The target was a flagellar operon protein from Bacteriovoracales, or possibly one domain of it. Its site combined a largely hydrophobic surface around the C-terminal strand with a neighbouring lysine-bearing helix, and the binder was a nanobody (VHH).

Target sequence: MERVTHQLTISKHAKKRLLERQIHFSENDYSRLNEAAHKLKLKGVKESLVITDDAAFILDIDRYCLITAVNKDELSDNIFTKIDATMIL

Starting nanobody: EVQLVESGGGVVQPGGSLRLSCAASGFSIKDYFMSWVRQAPGKGPEWVSSIIFVLNRILYADSVKGRFTISRDNSKNTLYLQMNSLRPEDTALYYCARDDVLFNGSGGPLDFDHSSQGTLVTVSS

Predicted structure:
């Protein structure tokens, strides 16, 4: 009977990519990604792409970690071979 | 209220064609992963095709690739499945589904947040 609630952490790499790619990342964006991570965890997903308005995020669901962020127009087909699921917010 | 209503099923001879429609209400189909799923008698559900508007991607199961075409009409909020060169093994209940999560690979469940009731497609001589 576990009540431990994990919060999404933002990796150094993801912080760097957010600045380099000029991706807006508000507290609302963080909250939405955190909720997405919990939903994906319940579905048994280990690594996911999560898509918002103009950005895509790669989350490690097991570790509750935002790994990186990319602009949506930079997504390529090979990114989908490395993830378990994709979620649209 | 989210609703998905499909139509277009029927009986057709092998080699024939059918076009299925799925009219959506209560949401915009461009905002979700939209899928066609089929279930043959006595078998579990089998994913057929998905359209991902936000990514400009269309995916097909190997078993239907080259014969089936998924499409949509955003002005009618309607998803279509054009089925050509039908075979007896395509006989199944076909339904459309939406979800905000699309699982990659064979390990994911076909656990959609909303599905239509289904329309029967029978392919026999």
């Amino acid at each position: 009977m576990e009540r431990v609630t994990h919060q999404l952490t933002i990796s150094k790499h993801a912080k760097k990519r957010l600045l380099e790619r000029q991706i807006h990342f508000s507290e609302n964006d963080y909250s939405r990604l955190n909720e997405a991570a919990h939903k994906l965890k319940l579905k048994g997903v280990k690594e996911s792409l999560v898509i918002t308005d103009d950005a895509a995020f790669i989350l490690d669901i097991d570790r509750y970690c935002l790994i990186t962020a990319v602009n949506k127009d930079e997504l390529s087909d090979n990114i989908f071979t490395k993830i378990d699921a994709t979620m649209i917010l | 209220e989210v609703q998905l209503v499909e139509s277009g099923g029927g009986v057709v001879q092998p080699g024939g064609s059918l076009r299925l429609s799925c009219a959506a209400s209560g949401f915009s189909i461009k905002d979700y992963f939209m899928s066609w799923v089929r279930q043959a008698p006595g078998k579990g559900p089998e994913w057929v095709s998905s359209i991902i508007f936000v990514l400009n991607r269309i995916l097909y199961a190997d078993s239907v690739k080259g014969r089936f075409t998924i499409s949509r009409d955003n002005s009618k909020n309607t998803l279509y499945l054009q089925m050509n060169s039908l075979r007896p093994e395509d006989t199944a209940l076909y339904y459309c589904a939406r979800d905000d999560v699309l699982f990659n690979g064979s390990g994911g469940p076909l656990d959609f947040d909303h599905s239509s009731q289904g329309t029967l497609v029978t392919v026999s001589s």

Residues were numbered sequentially along each chain, without an antibody numbering scheme. Nothing was measured experimentally; all structures and binding effects were computational predictions.

In the starting model, the nanobody's CDR3 loop ran alongside the target's terminal strand, with binder D100, L102 and N104 forming backbone hydrogen bonds to target I88, T86 and D84, respectively. Between them, binder V101 rested against target L40, K43 and M87, and binder F103 against target K43 and V45. Binder F33 covered target T86, M87 and I88, while binder V54 and L55 shared a patch formed by target I51, F80 and I88. Salt bridges joined binder R57, D100 and D111 to target D77, K39 and K43, respectively. A script chose the swaps, applying each step to the working design, meaning the best design found up to that point.

The first step, D100->N, raised computed binding. The aspartate had formed a salt bridge with target K39 and a backbone hydrogen bond with target I88. Asparagine kept the backbone pairing and still reached K39, now through a hydrogen bond. It also packed against target M87 and added a hydrogen bond to the I88 backbone. An amide can donate hydrogen bonds where a carboxylate can only accept them, which may have suited this strand edge better than a negative charge did. N100 was carried forward.

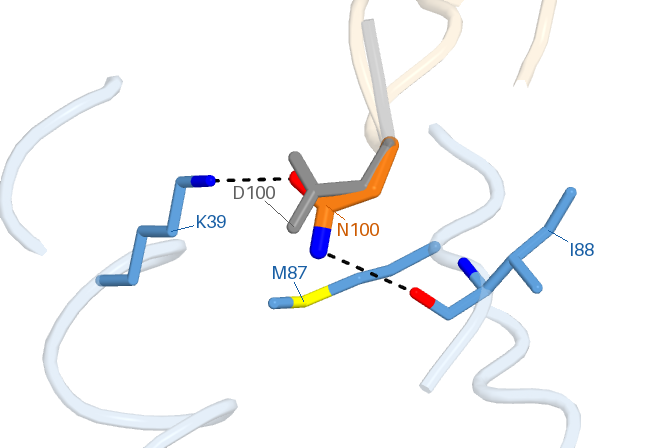
The D100->N swap beside target K39, M87 and I88, with the old side chain in gray, the new one in orange and target residues in blue. Each close-up shows one of several predicted models, with close polar atoms joined by dashes; the text counts only contacts that most of the models share.

With L102->V, the score was essentially unchanged. Both residues made the same backbone hydrogen bond with target T86, and neither had a steady side-chain contact. The position appeared to act mainly through its main chain, which either aliphatic residue could support. The working design kept L102.

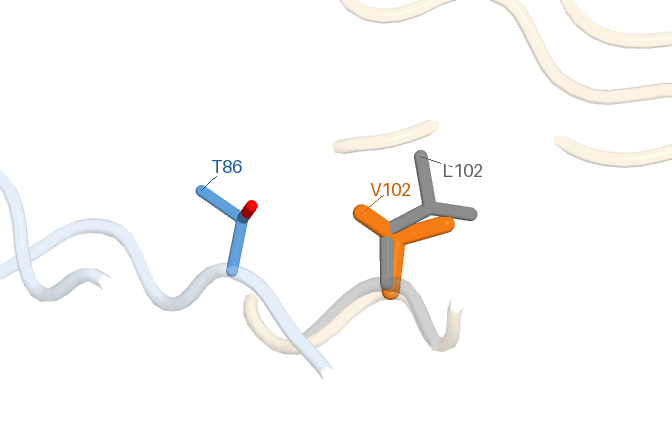
Binder L102->V, shown with target T86.

The paired swaps D31->R and R57->L were inferior by the score. Binder D31, in CDR1, had only grazed target I88, whereas the new arginine formed a salt bridge with target D53. In CDR2, leucine at position 57 preserved the packing against target F80 but could not replace the salt bridge to target D77. The new ion pair may have been worth less than the old one, although this step did not separate the two swaps. Neither was retained.

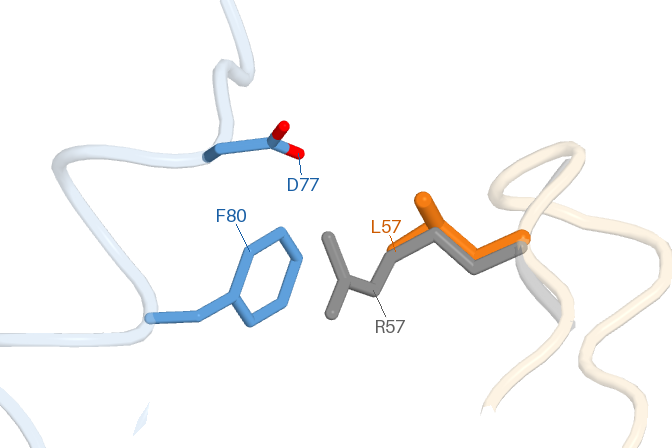
The R57->L swap near target D77 and F80.

Computed binding also went down with R57->M alone. Arginine had offered both a charged tip to target D77 and a long side chain to target F80, but methionine made no lasting contact with the target. A flexible, nonpolar chain of similar reach thus seemed insufficient here, perhaps because the charge helped hold the side chain in place. R57 stayed.

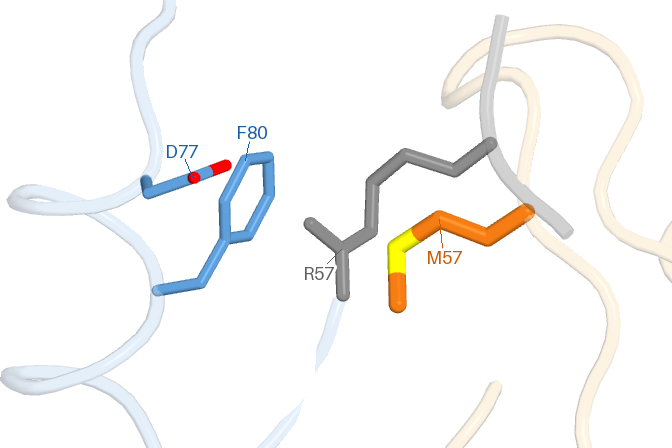
Binder R57->M, with target D77 and F80 drawn.

The Y32->G swap gave a design that was inferior by the score, and it was set aside. Tyrosine and glycine each made only marginal contact with target I88, so the contacts did not explain the decline. One possibility was that the aromatic ring supported the shape of CDR1 and that glycine left the loop too mobile.

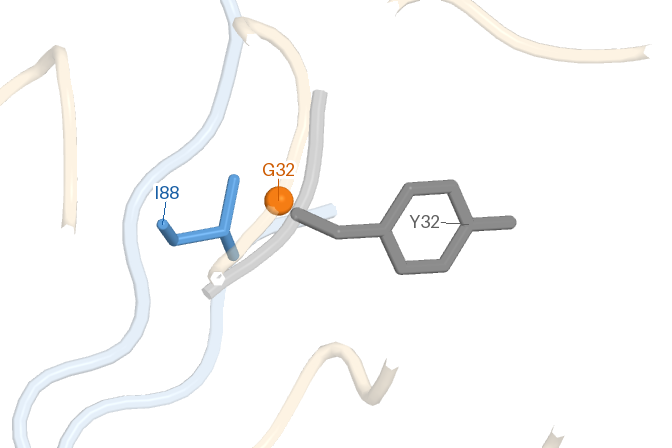
The Y32->G swap next to target I88.

The next step combined F53->W with L102->V, and computed binding went up. Binder F53 had made no persistent contact, but the larger tryptophan reached target I88 and packed against it. V102 maintained the backbone hydrogen bond to target T86. Elsewhere, binder D99 gained a salt bridge with target K39, and binder D111 gained a backbone hydrogen bond to target K43. Because L102->V alone had been neutral in the same background, the tryptophan was the likelier source of the gain, plausibly by covering more of the hydrophobic strand. Both swaps entered the working design.

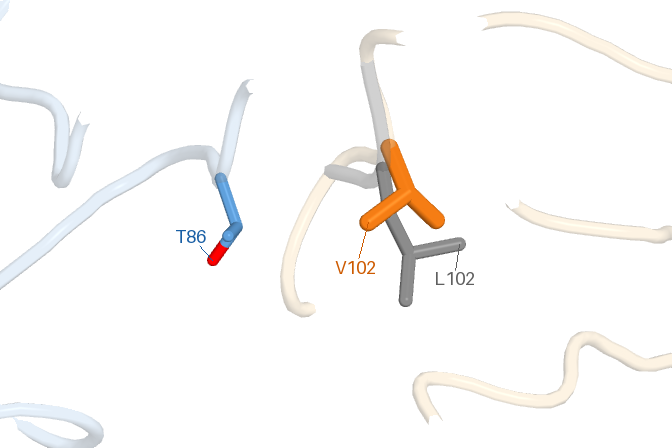
The L102->V swap from this pair, drawn with target T86.

Together, N100->F and V101->W were far inferior by the score. Phenylalanine retained the backbone pairing with target I88 but lost the amide's hydrogen bonds to target K39 and I88, along with the packing on target M87. Binder V101 had fitted among target K39, L40, K43 and M87, whereas tryptophan touched only K43 and M87. Binder D99 also lost its salt bridges to both lysines, and binder F103 came away from target K43. The two aromatic rings probably crowded the junction of helix and strand, though their separate effects were unknown. The pair was discarded.

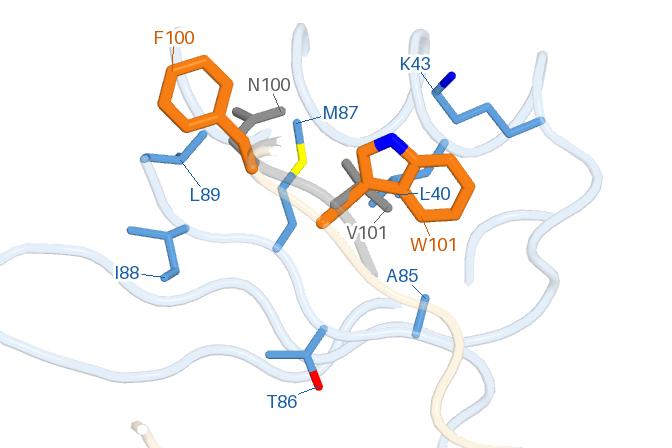
Binder V101->W and N100->F among target L40, K43, A85, T86, M87, I88 and L89.

Computed binding fell sharply when W53->M was combined with D111->Q. Methionine did not reproduce the tryptophan's packing on target I88. Glutamine made a hydrogen bond to target K43 in place of the aspartate's salt bridge and backbone hydrogen bond. Contact between binder F33 and target M87 also disappeared, as did the salt bridge between binder D99 and target K39. Reduced hydrophobic coverage, poorer charge pairing or both could have been responsible, and the working design was left as it was.

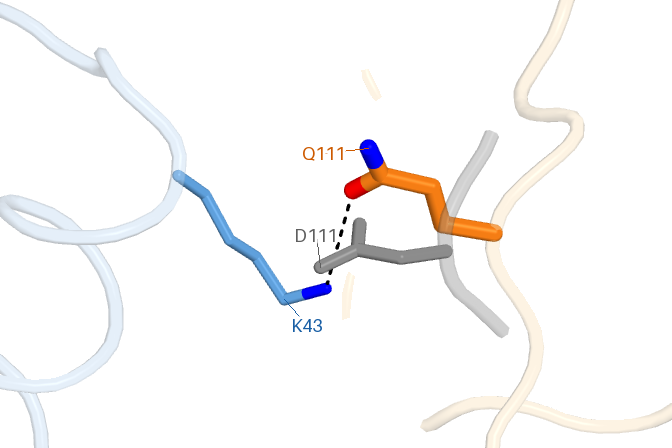
The D111->Q swap beside target K43.

R57->Y proved inferior by the score and was not adopted. In the model of the working design at this stage, R57 packed on target F80 without the salt bridge to target D77, and tyrosine packed on F80 as well. The contacts therefore offered no direct explanation. Loss of a positive charge near D77 remained a plausible cause, consistent with the leucine and methionine variants.

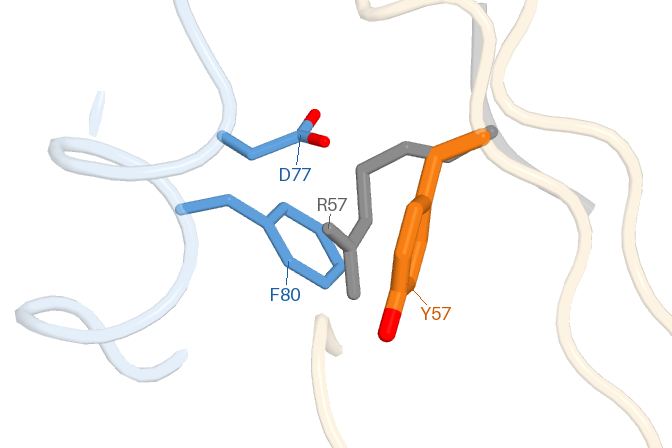
Binder R57->Y, shown with target D77 and F80.

After V101->R, computed binding went down steeply. Valine had nestled against target K39, L40, K43 and M87, but the arginine variant could not be placed reliably on the target, so no new contacts could be assigned. A long, positively charged side chain was presumably a poor match for a compact nonpolar site flanked by lysines. V101 was retained.

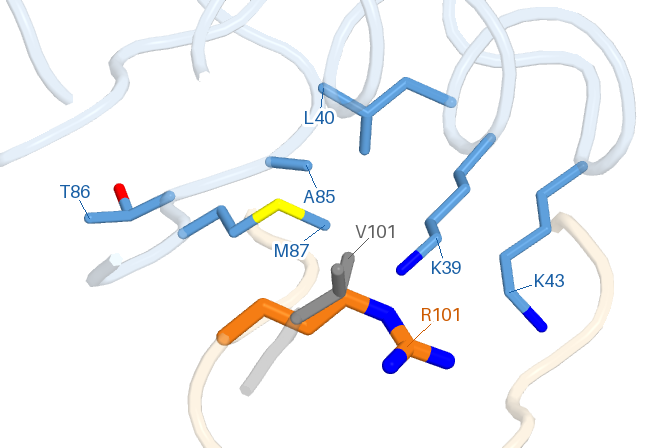
The V101->R swap with target K39, L40, K43, A85, T86 and M87.

The D111->P variant was far inferior to the working design by the score. Aspartate had engaged target K43 through both a salt bridge and a backbone hydrogen bond, while proline scarcely reached it. Proline removes the charge and also restricts the main chain, so the penalty could have reflected an altered CDR3 shape as well as the lost ion pair. The swap was dropped.

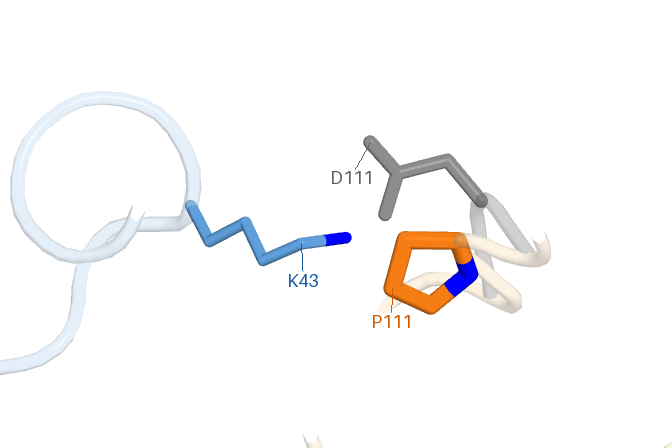
Binder D111->P next to target K43.

V54->Y lowered computed binding. Valine had packed on target I51, and tyrosine kept that contact while extending to target K72. No lost contact accounted for the result, although the large, polar-tipped ring may have fitted this patch less comfortably than a small branched side chain. Reaching more of the target did not in itself improve the prediction, and V54 remained.

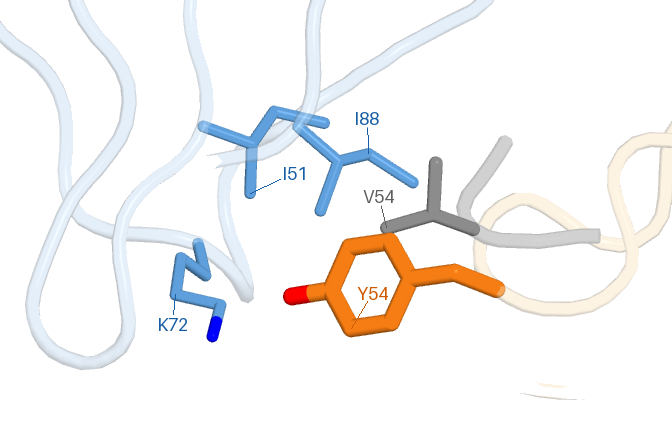
The V54->Y swap near target I51, K72 and I88.

The step that introduced V102->G was inferior by the score. The backbone hydrogen bond to target T86 survived, but the surrounding packing shifted. Binder F103 gained contact with target A85, while binder F33 and V54 lost contact with target M87 and I51, respectively. Valine and leucine both restrain the backbone more than glycine does, so a side chain here may have helped keep CDR3 extended along the target strand. The working design kept V102.

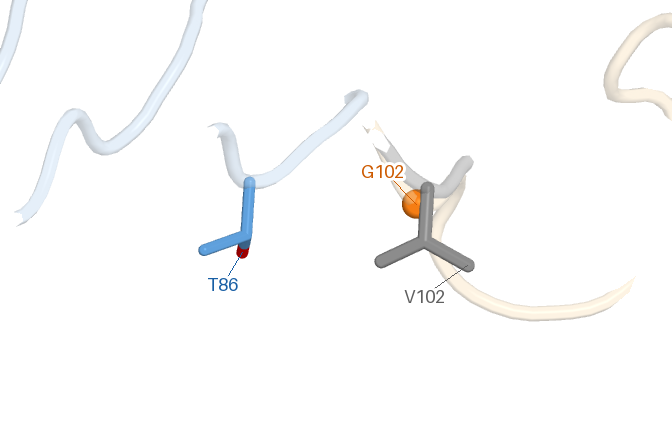
Binder V102->G, drawn with target T86.

F33->A left computed binding about level. The phenylalanine had lain across target T86, M87 and I88, whereas alanine only brushed I88. Binder I52 gained packing on I88, while binder V54 lost contact with target I51 and binder D111 lost its salt bridge to target K43. The I52 contact may have partly compensated, but the contacts did not fully explain why these losses were tolerated. With no gain, the swap was not carried forward.

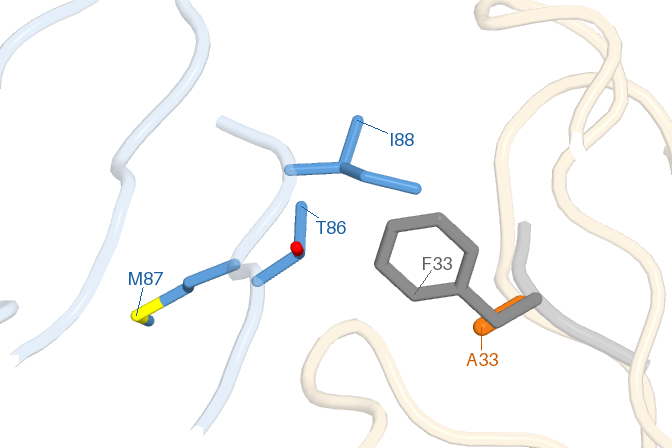
The F33->A swap beside target T86, M87 and I88.

N104->H was superior by the score. In the working design, asparagine had engaged only target D84, through packing and a backbone hydrogen bond. Histidine kept both, added hydrogen bonds to the backbones of target F80, I83 and T86 and to the T86 side chain, and packed against target F80, I83 and A85. In addition, binder L55 gained contact with target L75, and binder L59 with target F80. The imidazole ring offers both a flat packing surface and polar nitrogens, a combination that probably suited a site lined with accessible backbone groups. H104 joined the working design.

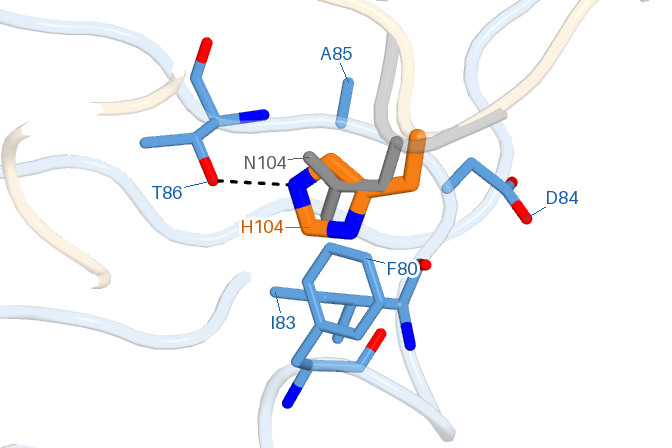
Binder N104->H among target F80, I83, D84, A85 and T86.

The score hardly moved with V54->I. Valine in this working design touched target I51 and I88, while isoleucine packed on I51 alone. Taken with the tyrosine result, this suggested that the position accepted a slightly larger branched aliphatic residue without benefiting from the extra bulk. V54 was kept.

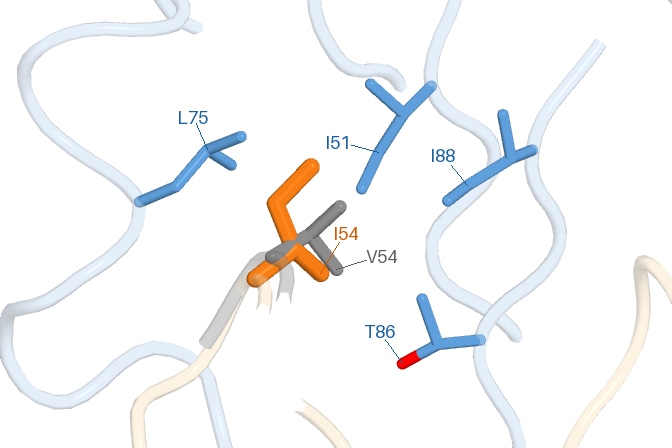
The V54->I swap with target I51, L75, T86 and I88.

Computed binding went down with R57->G. The salt bridge to target D77, present in this working design, was lost, and packing on target F80 dwindled to a slight touch. Binder I52 came into contact with F80, but binder H104 lost its hydrogen bond to that residue's backbone. As with the other replacements at position 57, the result suggested that arginine's combination of charge and reach mattered. The swap was rejected.

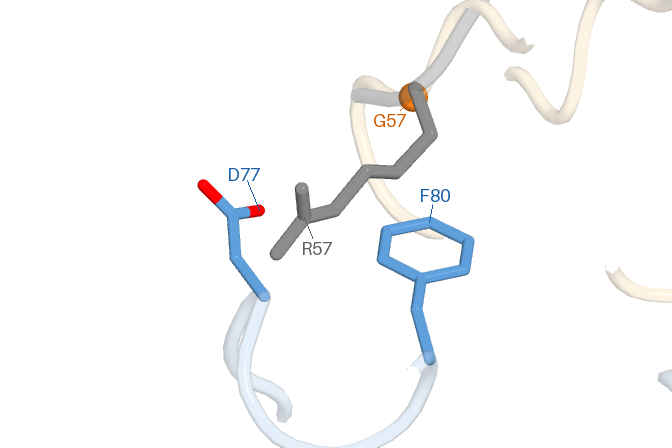
Binder R57->G near target D77 and F80.

V102->G was tried again, now alongside H104, and was far inferior by the score. Where valine had paired with the backbone of target T86, the glycine variant yielded no dependable binding arrangement. Excess loop flexibility was again a reasonable inference, although no contacts were available to explain why the penalty was larger in this background. V102 stayed in place.

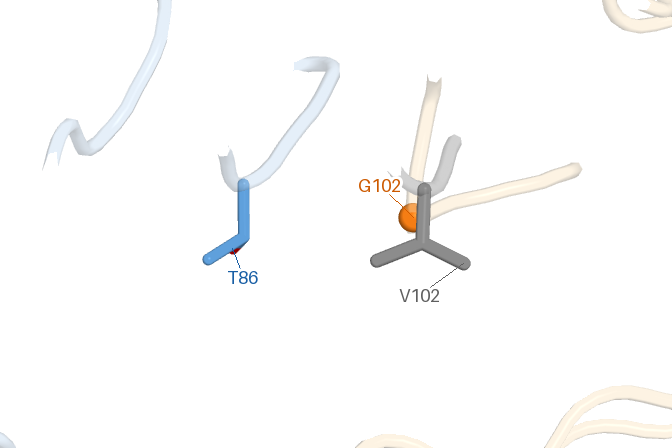
The V102->G variant superimposed on the earlier design's pose, with target T86 drawn.

F33->Q brought a large drop in computed binding and was not retained. Glutamine packed on target I88 but gave up the ring's contacts with target T86 and M87. Binder I52 gained contacts with target F80 and T86, while binder W53 lost its packing on I88. Since alanine had been tolerated, removal of the ring was not a sufficient explanation. A polar amide may have disturbed this hydrophobic cluster, although the two swaps were made in different working designs.

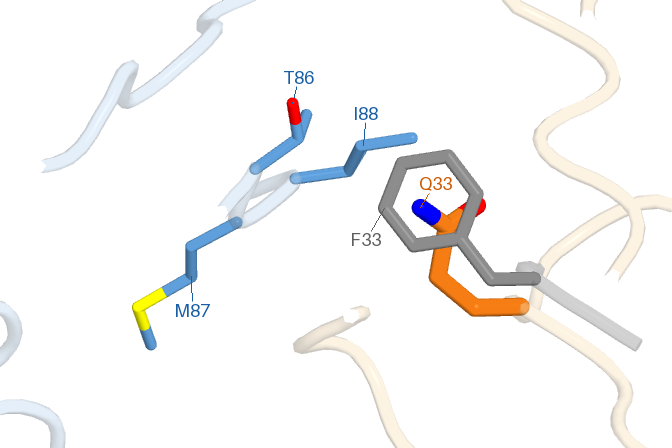
Binder F33->Q beside target T86, M87 and I88.

The best design overall carried F53->W, D100->N, L102->V and N104->H. It was far superior to the starting nanobody by the score, and its interface was predicted with confidence.

Final nanobody: EVQLVESGGGVVQPGGSLRLSCAASGFSIKDYFMSWVRQAPGKGPEWVSSIIWVLNRILYADSVKGRFTISRDNSKNTLYLQMNSLRPEDTALYYCARDNVVFHGSGGPLDFDHSSQGTLVTVSS

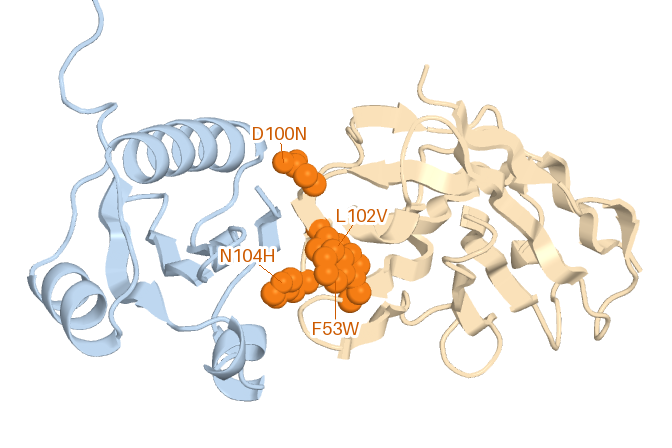
The whole final complex, with the target in pale blue, the binder in pale orange and the side chains that differ from the start as orange spheres.

For this target, the predictions favored a CDR3 that paired its backbone with target D84, T86 and I88 and reinforced that pairing with side-chain hydrogen bonds. The preferred residues were a neutral amide at binder position 100 and histidine at 104, with a compact nonpolar valine at 101 and either valine or leucine at 102. Around the helix, the favored models placed acidic binder D99 against target K39 and K43, acidic D111 against K43, and F103 over target K43 and V45. Across the hydrophobic surface, they favored tryptophan at binder position 53 to reach target I88, a small branched side chain at 54 against target I51, and arginine at 57 to span target D77 and F80. Binder L55 and L59 also covered F80 but were never varied, and position 33 accepted phenylalanine or, in the background tested, alanine. The predictions argued against glycine at binder positions 32 and 102, glutamine at 33, tyrosine at 54, uncharged replacements at 57, arginine at 101 and proline at 111. They also disfavored bulky aromatics placed together at 100 and 101, and giving up W53 and D111 at once.